# Reading the interface of a minibinder for an actinomycete secreted protein

The starting design is a 72-residue minibinder that lays two helices across a mostly helical surface of its target, a secreted protein from Actinomycetes.

Target sequence: MRTVVPVSLIQAGVTATTTMLAVLIGGWLTVRAQDRLWRRDQDRQWRDIRLNAYTDFIGAVREYVAHVLNPAARITAVPRPRDPGDLMPFFDDEGSRYRERLESTKTALRLVAGNVKVVSGSSELVRQARLLAATRAGSEAEALPADRFDALWEAERRFIEVARAELGLPSAFQAVDQRA

Starting design: MTKEARRAVMKKLESYIEKDNKFAKDNIERLKKYGGEDSERLIEITRMGNKDVVGFLEAVYNLLDKEDKAES

This is the structural model for those sequences.
């Protein structure tokens, strides 16, 4: 009998191997779990940044429109230097705060948007809001044409749908529309 | 986002909803008096816009509120 391995050495070898495998498996499972939690946390952080930026943008658009429709608002229309048929609205100091907030929230949205459709939808909504202001400047309050409001509402609806889709919010279904 | 930041956004959403509801109410009242031949169409546009905007803001609010309660 040339070599006899004591039972204690066999047990030590089995214990060491089993322990090492358990440590490696446990470490690997811990890394996988932490990586999954970290990715989920990053996705939530980006979603939270976006939902804040999109709600600020919508708020800014609605405040801008509300100011444009205020009979006391002072708005003029100025031809663009490079496109004279494309009128730009011009505001006094009070109105300029709404314009500046609209521009600031649009810029913030552009920096954080995860989808080009959100950016293009926001640009079209701003364009329609500015067109409403320019039309208001060229006419008295009672002369705002319904098709200008149609265009603004369509741009709002389109932006809201792409924002909902990106944020993972439910679509705006007719079945949930019970508010008048 | 932190609890404080989430609750600040939720308060901001409440303010935006209140302002949009007031805007819609005030504009509809004006359109009933001074809207002319397009008044009914403009009133409908105002209602649809208010519904879409408030609906979006409420959806965001409910998402944040649900998460706020889950973390309590």
């Amino acid at each position: 009998m040339r070599t006899v391995v004591p039972v204690s050495l066999i047990q030590a070898g089995v214990t060491a191997t089993t322990t090492m495998l358990a440590v490696l498996i446990g470490g690997w499972l811990t890394v996988r779990a932490q990586d999954r939690l970290w990715r989920r946390d990053q996705d939530r952080q980006w979603r939270d940044i976006r939902l804040n930026a999109y709600t600020d943008f919508i708020g800014a658009v609605r405040e801008y429109v509300a100011h444009v429709l205020n009979p006391a608002a002072r708005i003029t229309a100025v031809p663009r230097p490079r496109d004279p048929g494309d009128l730009m609205p011009f505001f006094d100091d009070e109105g300029s705060r709404y314009r500046e907030r609209l521009e600031s929230t649009k810029t913030a949205l552009r920096l954080v948007a995860g989808n080009v459709k959100v950016v293009s939808g926001s640009s079209e909504l701003v364009r329609q809001a500015r067109l409403l202001a320019a039309t208001r400047a060229g006419s008295e309050a009672e002369a705002l044409p319904a098709d200008r409001f149609d265009a603004l509402w369509e741009a709002e609806r389109r932006f809201i749908e792409v924002a909902r889709a990106e944020l993972g919010l439910p679509s705006a279904f007719q079945a949930v529309d019970q508010r008048a | 986002m932190t609890k404080e930041a989430r609750r600040a956004v939720m308060k901001k959403l409440e303010s935006y909803i209140e302002k949009d509801n007031k805007f819609a109410k005030d504009n509809i009242e004006r359109l009933k008096k001074y809207g002319g031949e397009d008044s009914e169409r403009l009133i409908e546009i105002t209602r649809m816009g208010n519904k879409d905007v408030v609906g979006f803001l409420e959806a965001v609010y409910n998402l944040l509120d649900k998460e706020d309660k889950a973390e309590s």

All structures and binding changes here are computed from modelled interfaces, not measured.

The binder's first helix pairs Lys12, Lys19 and Asp20 with target Asp56, Glu63 and Arg62, respectively. Its second helix supplies a long hydrophobic stripe, with Phe56 nestled among target residues that include Ile58, Ile160 and Leu167. Each candidate is made from the incumbent, the best design so far, and compared with it.

## K19E

Binder Lys19, in the first helix, forms a salt bridge with target Glu63. What happens when glutamate reverses its charge?

Prediction: The candidate scores far below the incumbent. Glu19 now sits near a like charge, and binder Val53 and Leu63 each lose a packing contact, although Asp20 gains one with target Arg62. Trading attraction for repulsion is the likely cause.

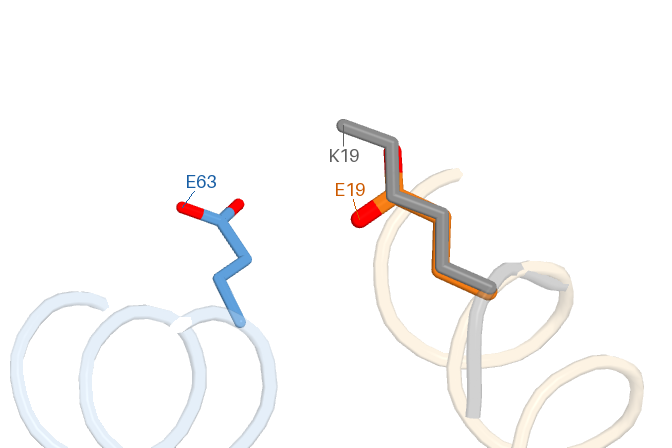
K19E beside target Glu63, with the old side chain gray, the new one orange and the target residue blue. Only one of the repeated predictions is pictured each time, with dashes for its possible hydrogen bonds; the description keeps to bonds found in a majority of the models.

## E67I

Binder Glu67, late in the second helix, pairs with target Arg47 but also lies near the negative Asp48. Is an uncharged isoleucine a good trade?

Prediction: Modelled binding is weaker. Ile67 only grazes Arg47, suggesting that the salt bridge is worth more than any relief from repulsion.

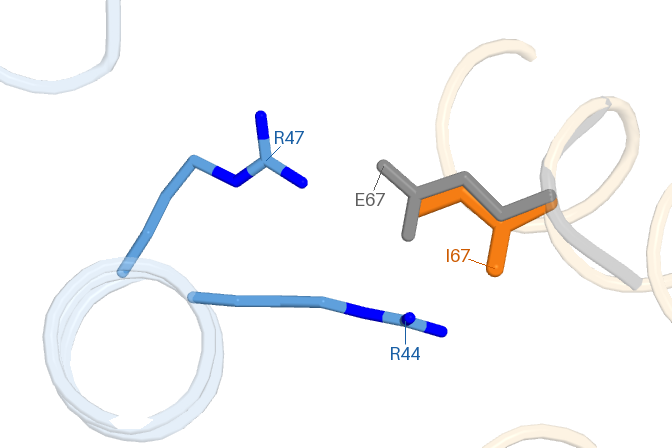
E67I with target Arg44 and Arg47.

## V53L/L63V

In the binder's second helix, Val53 rests against target Ile58 and Arg62, and Leu63 against target Arg47 and Leu169. What if the first grows and the second shrinks?

Prediction: Together they are predicted to be very harmful, and no reliable pose emerges. Crowding at 53 or a gap at 63 could be responsible, but neither is tested alone.

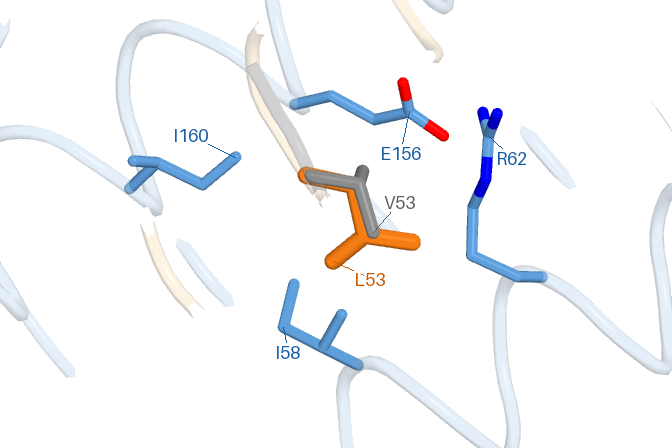
V53L laid onto the incumbent's pose, with target Ile58, Arg62, Glu156 and Ile160.

## E14L/E58L

Binder Glu14 and Glu58, one on each helix, make no lasting contact with the target. Does turning both into leucine matter?

Prediction: This candidate scores below the incumbent. The binder sits differently, yet neither leucine engages the target, so direct contacts do not explain the result.

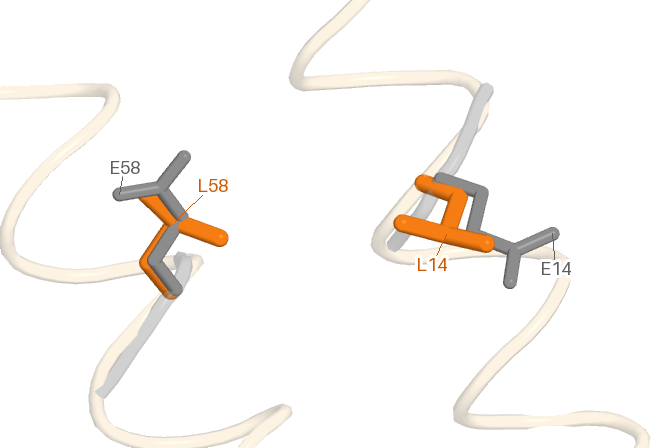
E14L/E58L with the old binder laid onto the new pose and no target residue near enough to draw.

## D20G/A59R

Asp20, in the binder's first helix, forms a salt bridge with target Arg62, while Ala59, in the second, touches target Leu169. How do glycine and arginine fare in their places?

Prediction: Computed binding is much weaker, and the binder cannot be placed with confidence. Glycine removes a charge and may loosen the helix, while arginine may be too bulky. Either could contribute.

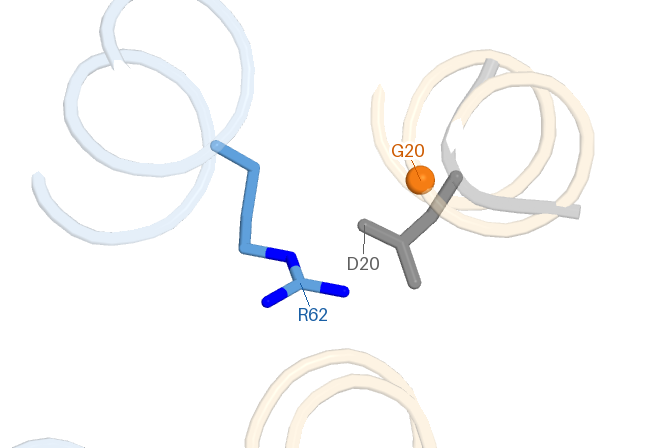
D20G laid onto the incumbent's pose, with target Arg62.

## L57F/E58D

Binder Leu57 lies against target Thr55, and its second-helix neighbour Glu58 has no regular partner. What follows from an aromatic ring at 57 and a shorter acid at 58?

Prediction: The pair scores far below the incumbent. The pose changes, and neither new residue holds a contact with the target. The ring may fit poorly, or aspartate may destabilize the helix.

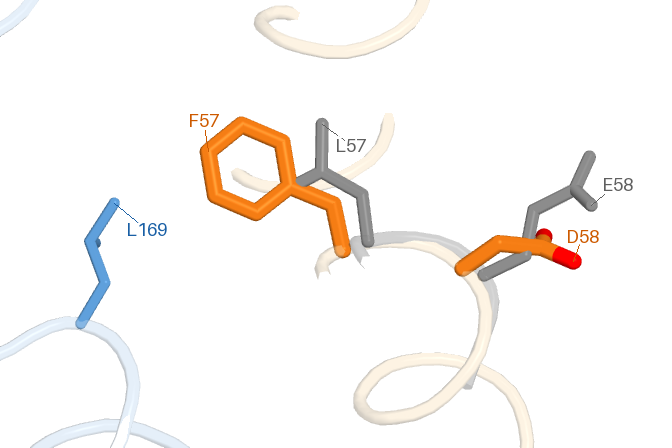
L57F/E58D with target Leu169, the old binder laid onto the new pose.

## E67Y

Return to binder Glu67 and its salt bridge with target Arg47. Can tyrosine, which offers a ring and a hydroxyl, take over?

Prediction: The substitution is predicted to be very harmful, leaving no dependable pose. Since isoleucine also falls short here, the position probably benefits from a negative charge facing Arg47.

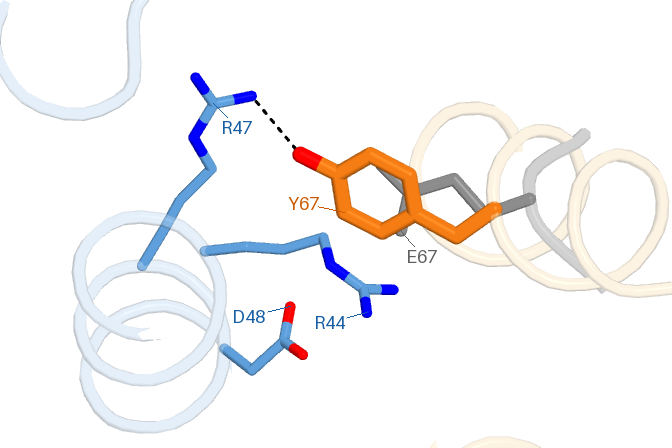
E67Y with target Arg44, Arg47 and Asp48.

## A59H/E67I

On the binder's second helix, Ala59 meets target Leu169 and Glu67 pairs with target Arg47. What does histidine at 59 do alongside isoleucine at 67?

Prediction: Expected binding is far weaker, and the pose is uncertain. E67I alone costs less, so histidine appears to add harm, perhaps by crowding Leu169.

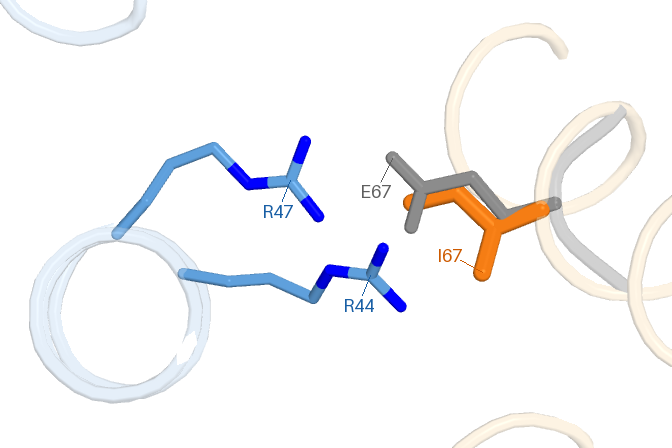
E67I laid onto the incumbent's pose, with target Arg44 and Arg47.

## F23Y

Binder Phe23, in the first helix, leans on target Arg62, Ala66 and Leu69. What difference does one added hydroxyl make?

Prediction: The candidate scores below the incumbent. In an altered pose, Tyr23 contacts target Gly59 and Glu63 and hydrogen-bonds to Arg101. The new bond apparently does not repay the loss of the original, largely nonpolar packing.

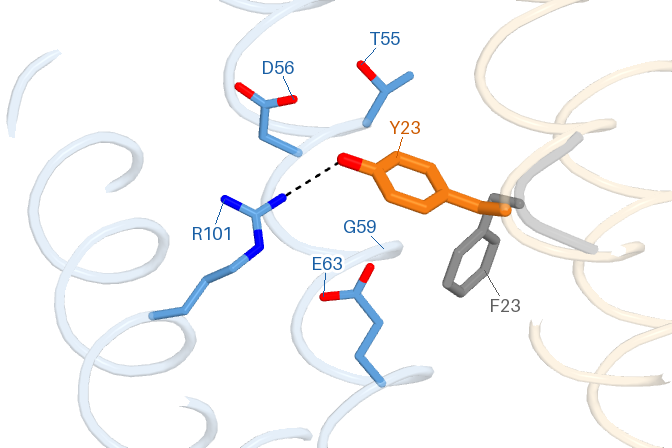
F23Y with target Thr55, Asp56, Gly59, Glu63 and Arg101, the old binder laid onto the new pose.

## F56I

From the middle of the second helix, binder Phe56 reaches target Thr55, Ile58, Ile160, Ala163, Arg164, Leu167 and Leu169. How does isoleucine, also hydrophobic, compare?

Prediction: Modelled binding is much weaker, with no convincing placement of the binder. A smaller, branched side chain probably cannot fill the pocket that the ring spans.

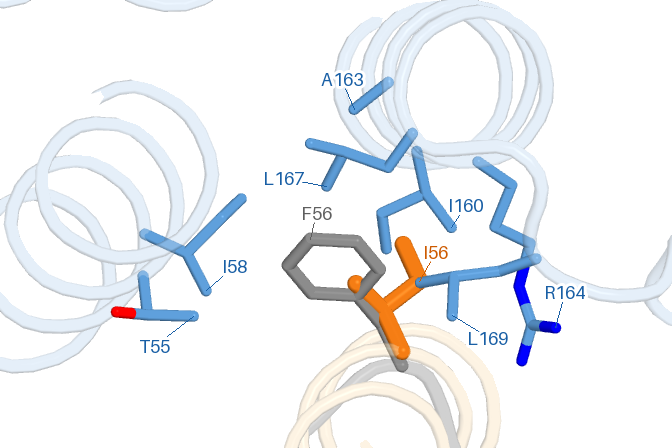
F56I laid onto the incumbent's pose, with target residues including Ile58, Ile160, Leu167 and Leu169.

## K12N/L57F

Binder Lys12, in the first helix, hydrogen-bonds to target Asn52 and pairs with Asp56, while binder Leu57 touches target Thr55. What happens with asparagine at 12 and phenylalanine at 57?

Prediction: The combination scores far below the incumbent. The binder shifts, with Asn12 hydrogen-bonding to target Asp48 and Phe57 meeting target Leu51. The lost salt bridge may matter. L57F is also suspect, having appeared in another poor pair, but it is never isolated.

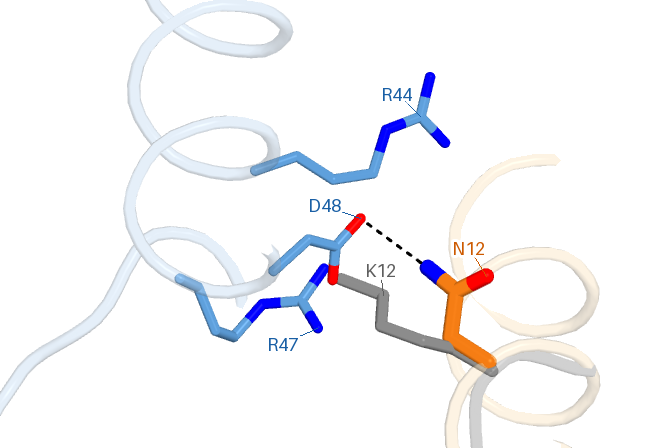
K12N with target Arg44, Arg47 and Asp48, the old binder laid onto the new pose.

## K66E

Binder Lys66, late in the second helix, has no persistent contact with the target. Does reversing its charge change anything?

Prediction: Computed binding is stronger, and this candidate becomes the incumbent. Glu66 has no persistent partner either, so contacts offer no explanation. Longer-range attraction to target Arg44 and Arg47 is one possibility.

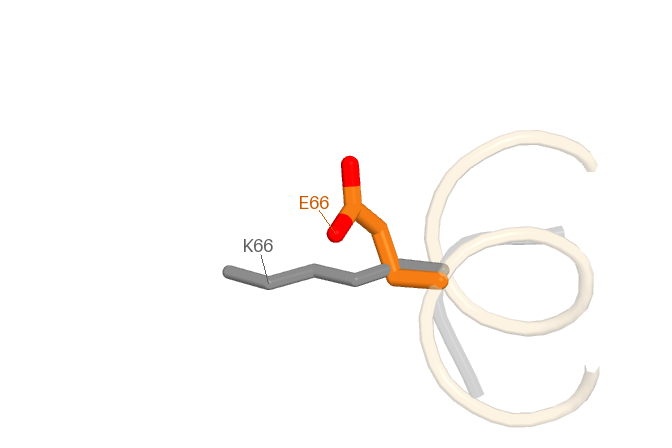
K66E, with no target residue near enough to draw.

## N27R/Y34H

In the binder's first helix, Asn27 only brushes target Leu69, and Tyr34 scarcely reaches target Glu142. What do arginine and histidine make of these positions?

Prediction: The pair is predicted to be helpful and joins K66E in the incumbent. Arg27 lies against target Leu69 and Phe149, while His34 makes no lasting contact. Binder Arg41 gains a salt bridge with target Asp147 and packing against Ala146, and binder Ile45 gains packing against target Asp150. Arginine's long side chain plausibly spans a gap that asparagine cannot, though the credit belongs to the pair.

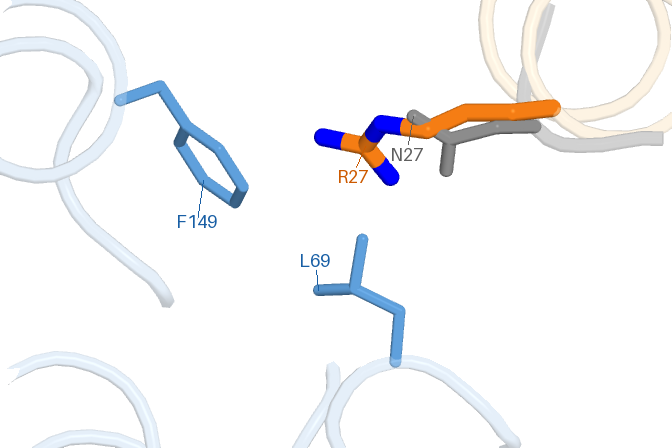
N27R with target Leu69 and Phe149.

## R41K/M48K

In the second helix, binder Arg41 touches target Ala146 and pairs with both Asp147 and Asp150, while binder Met48 rests on target Trp153. What if both become lysine?

Prediction: The substitutions are predicted to be harmless, scoring about level with the incumbent, and are not carried forward. Lys41 keeps Ala146 and Asp150 but loses Asp147, and Lys48 still lies on Trp153. Lysine seems to supply enough charge for one role and enough hydrocarbon for the other.

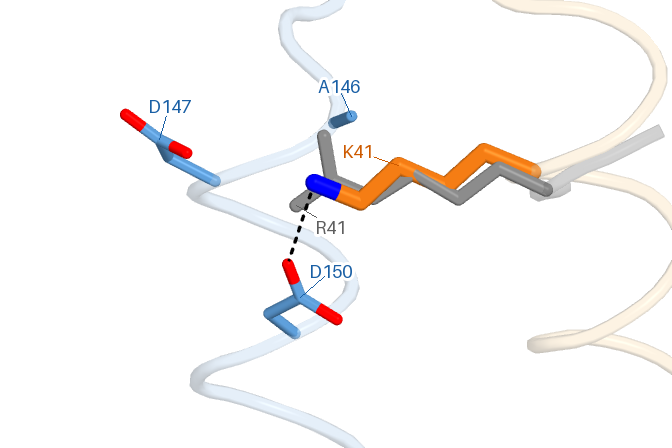
R41K with target Ala146, Asp147 and Asp150.

## I45Y/A59N

Along the binder's second helix, Ile45 contacts target Phe149 and Asp150, and Ala59 contacts target Leu169. How do the larger, more polar tyrosine and asparagine fit?

Prediction: The candidate scores far below the incumbent. Tyr45 keeps the same partners, but Asn59 loses Leu169 and only skims target Arg164 and Pro170. Binder Phe56 also loses a contact with target Tyr54. This hints at trouble around position 59, without clearing the tyrosine.

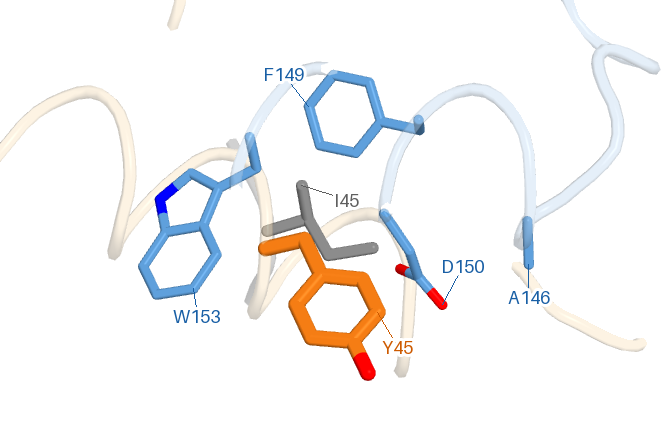
I45Y with target Ala146, Phe149, Asp150 and Trp153.

## K66E/N27R/Y34H and what the target wants

The best design overall carries K66E/N27R/Y34H, and its predicted binding is much stronger than that of the starting design, with a confidently modelled interface.

Final design: MTKEARRAVMKKLESYIEKDNKFAKDRIERLKKHGGEDSERLIEITRMGNKDVVGFLEAVYNLLDEEDKAES

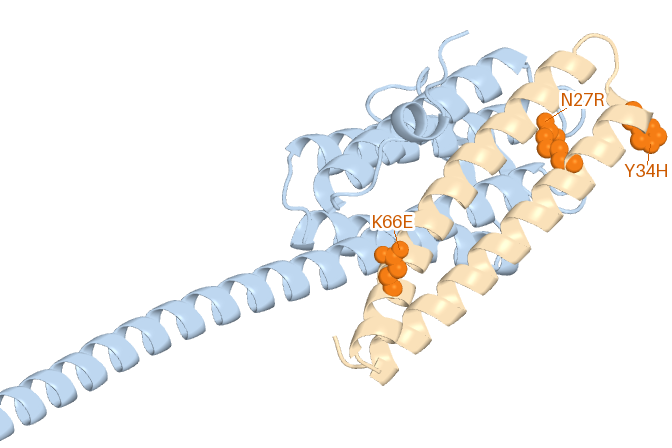
The final complex, with the target pale blue, the binder pale orange and the side chains of K66E/N27R/Y34H as orange spheres.

The predictions favor a closely fitted hydrophobic centre, with a large aromatic side chain at binder position 56. Around it, the best design keeps aliphatic residues at 45, 53, 57 and 63 and a small alanine at 59, although the evidence for these comes from paired substitutions. Near target Leu69, phenylalanine is preferred to tyrosine at binder position 23, and a long side chain at 27 appears useful.

Around that centre, the predictions favor complementary charges: binder Lys19 facing target Glu63, binder Glu67 facing target Arg47 and, less certainly, binder Lys12 and Asp20 facing target Asp56 and Arg62. Binder positions 41 and 48 tolerate lysine together, and glutamate is preferred to lysine at 66 despite having no steady partner. The changes to avoid are those that turn a salt bridge into a repulsion, strip the charge from 67, shrink the ring at 56 or, probably, add bulk at 57 or 59.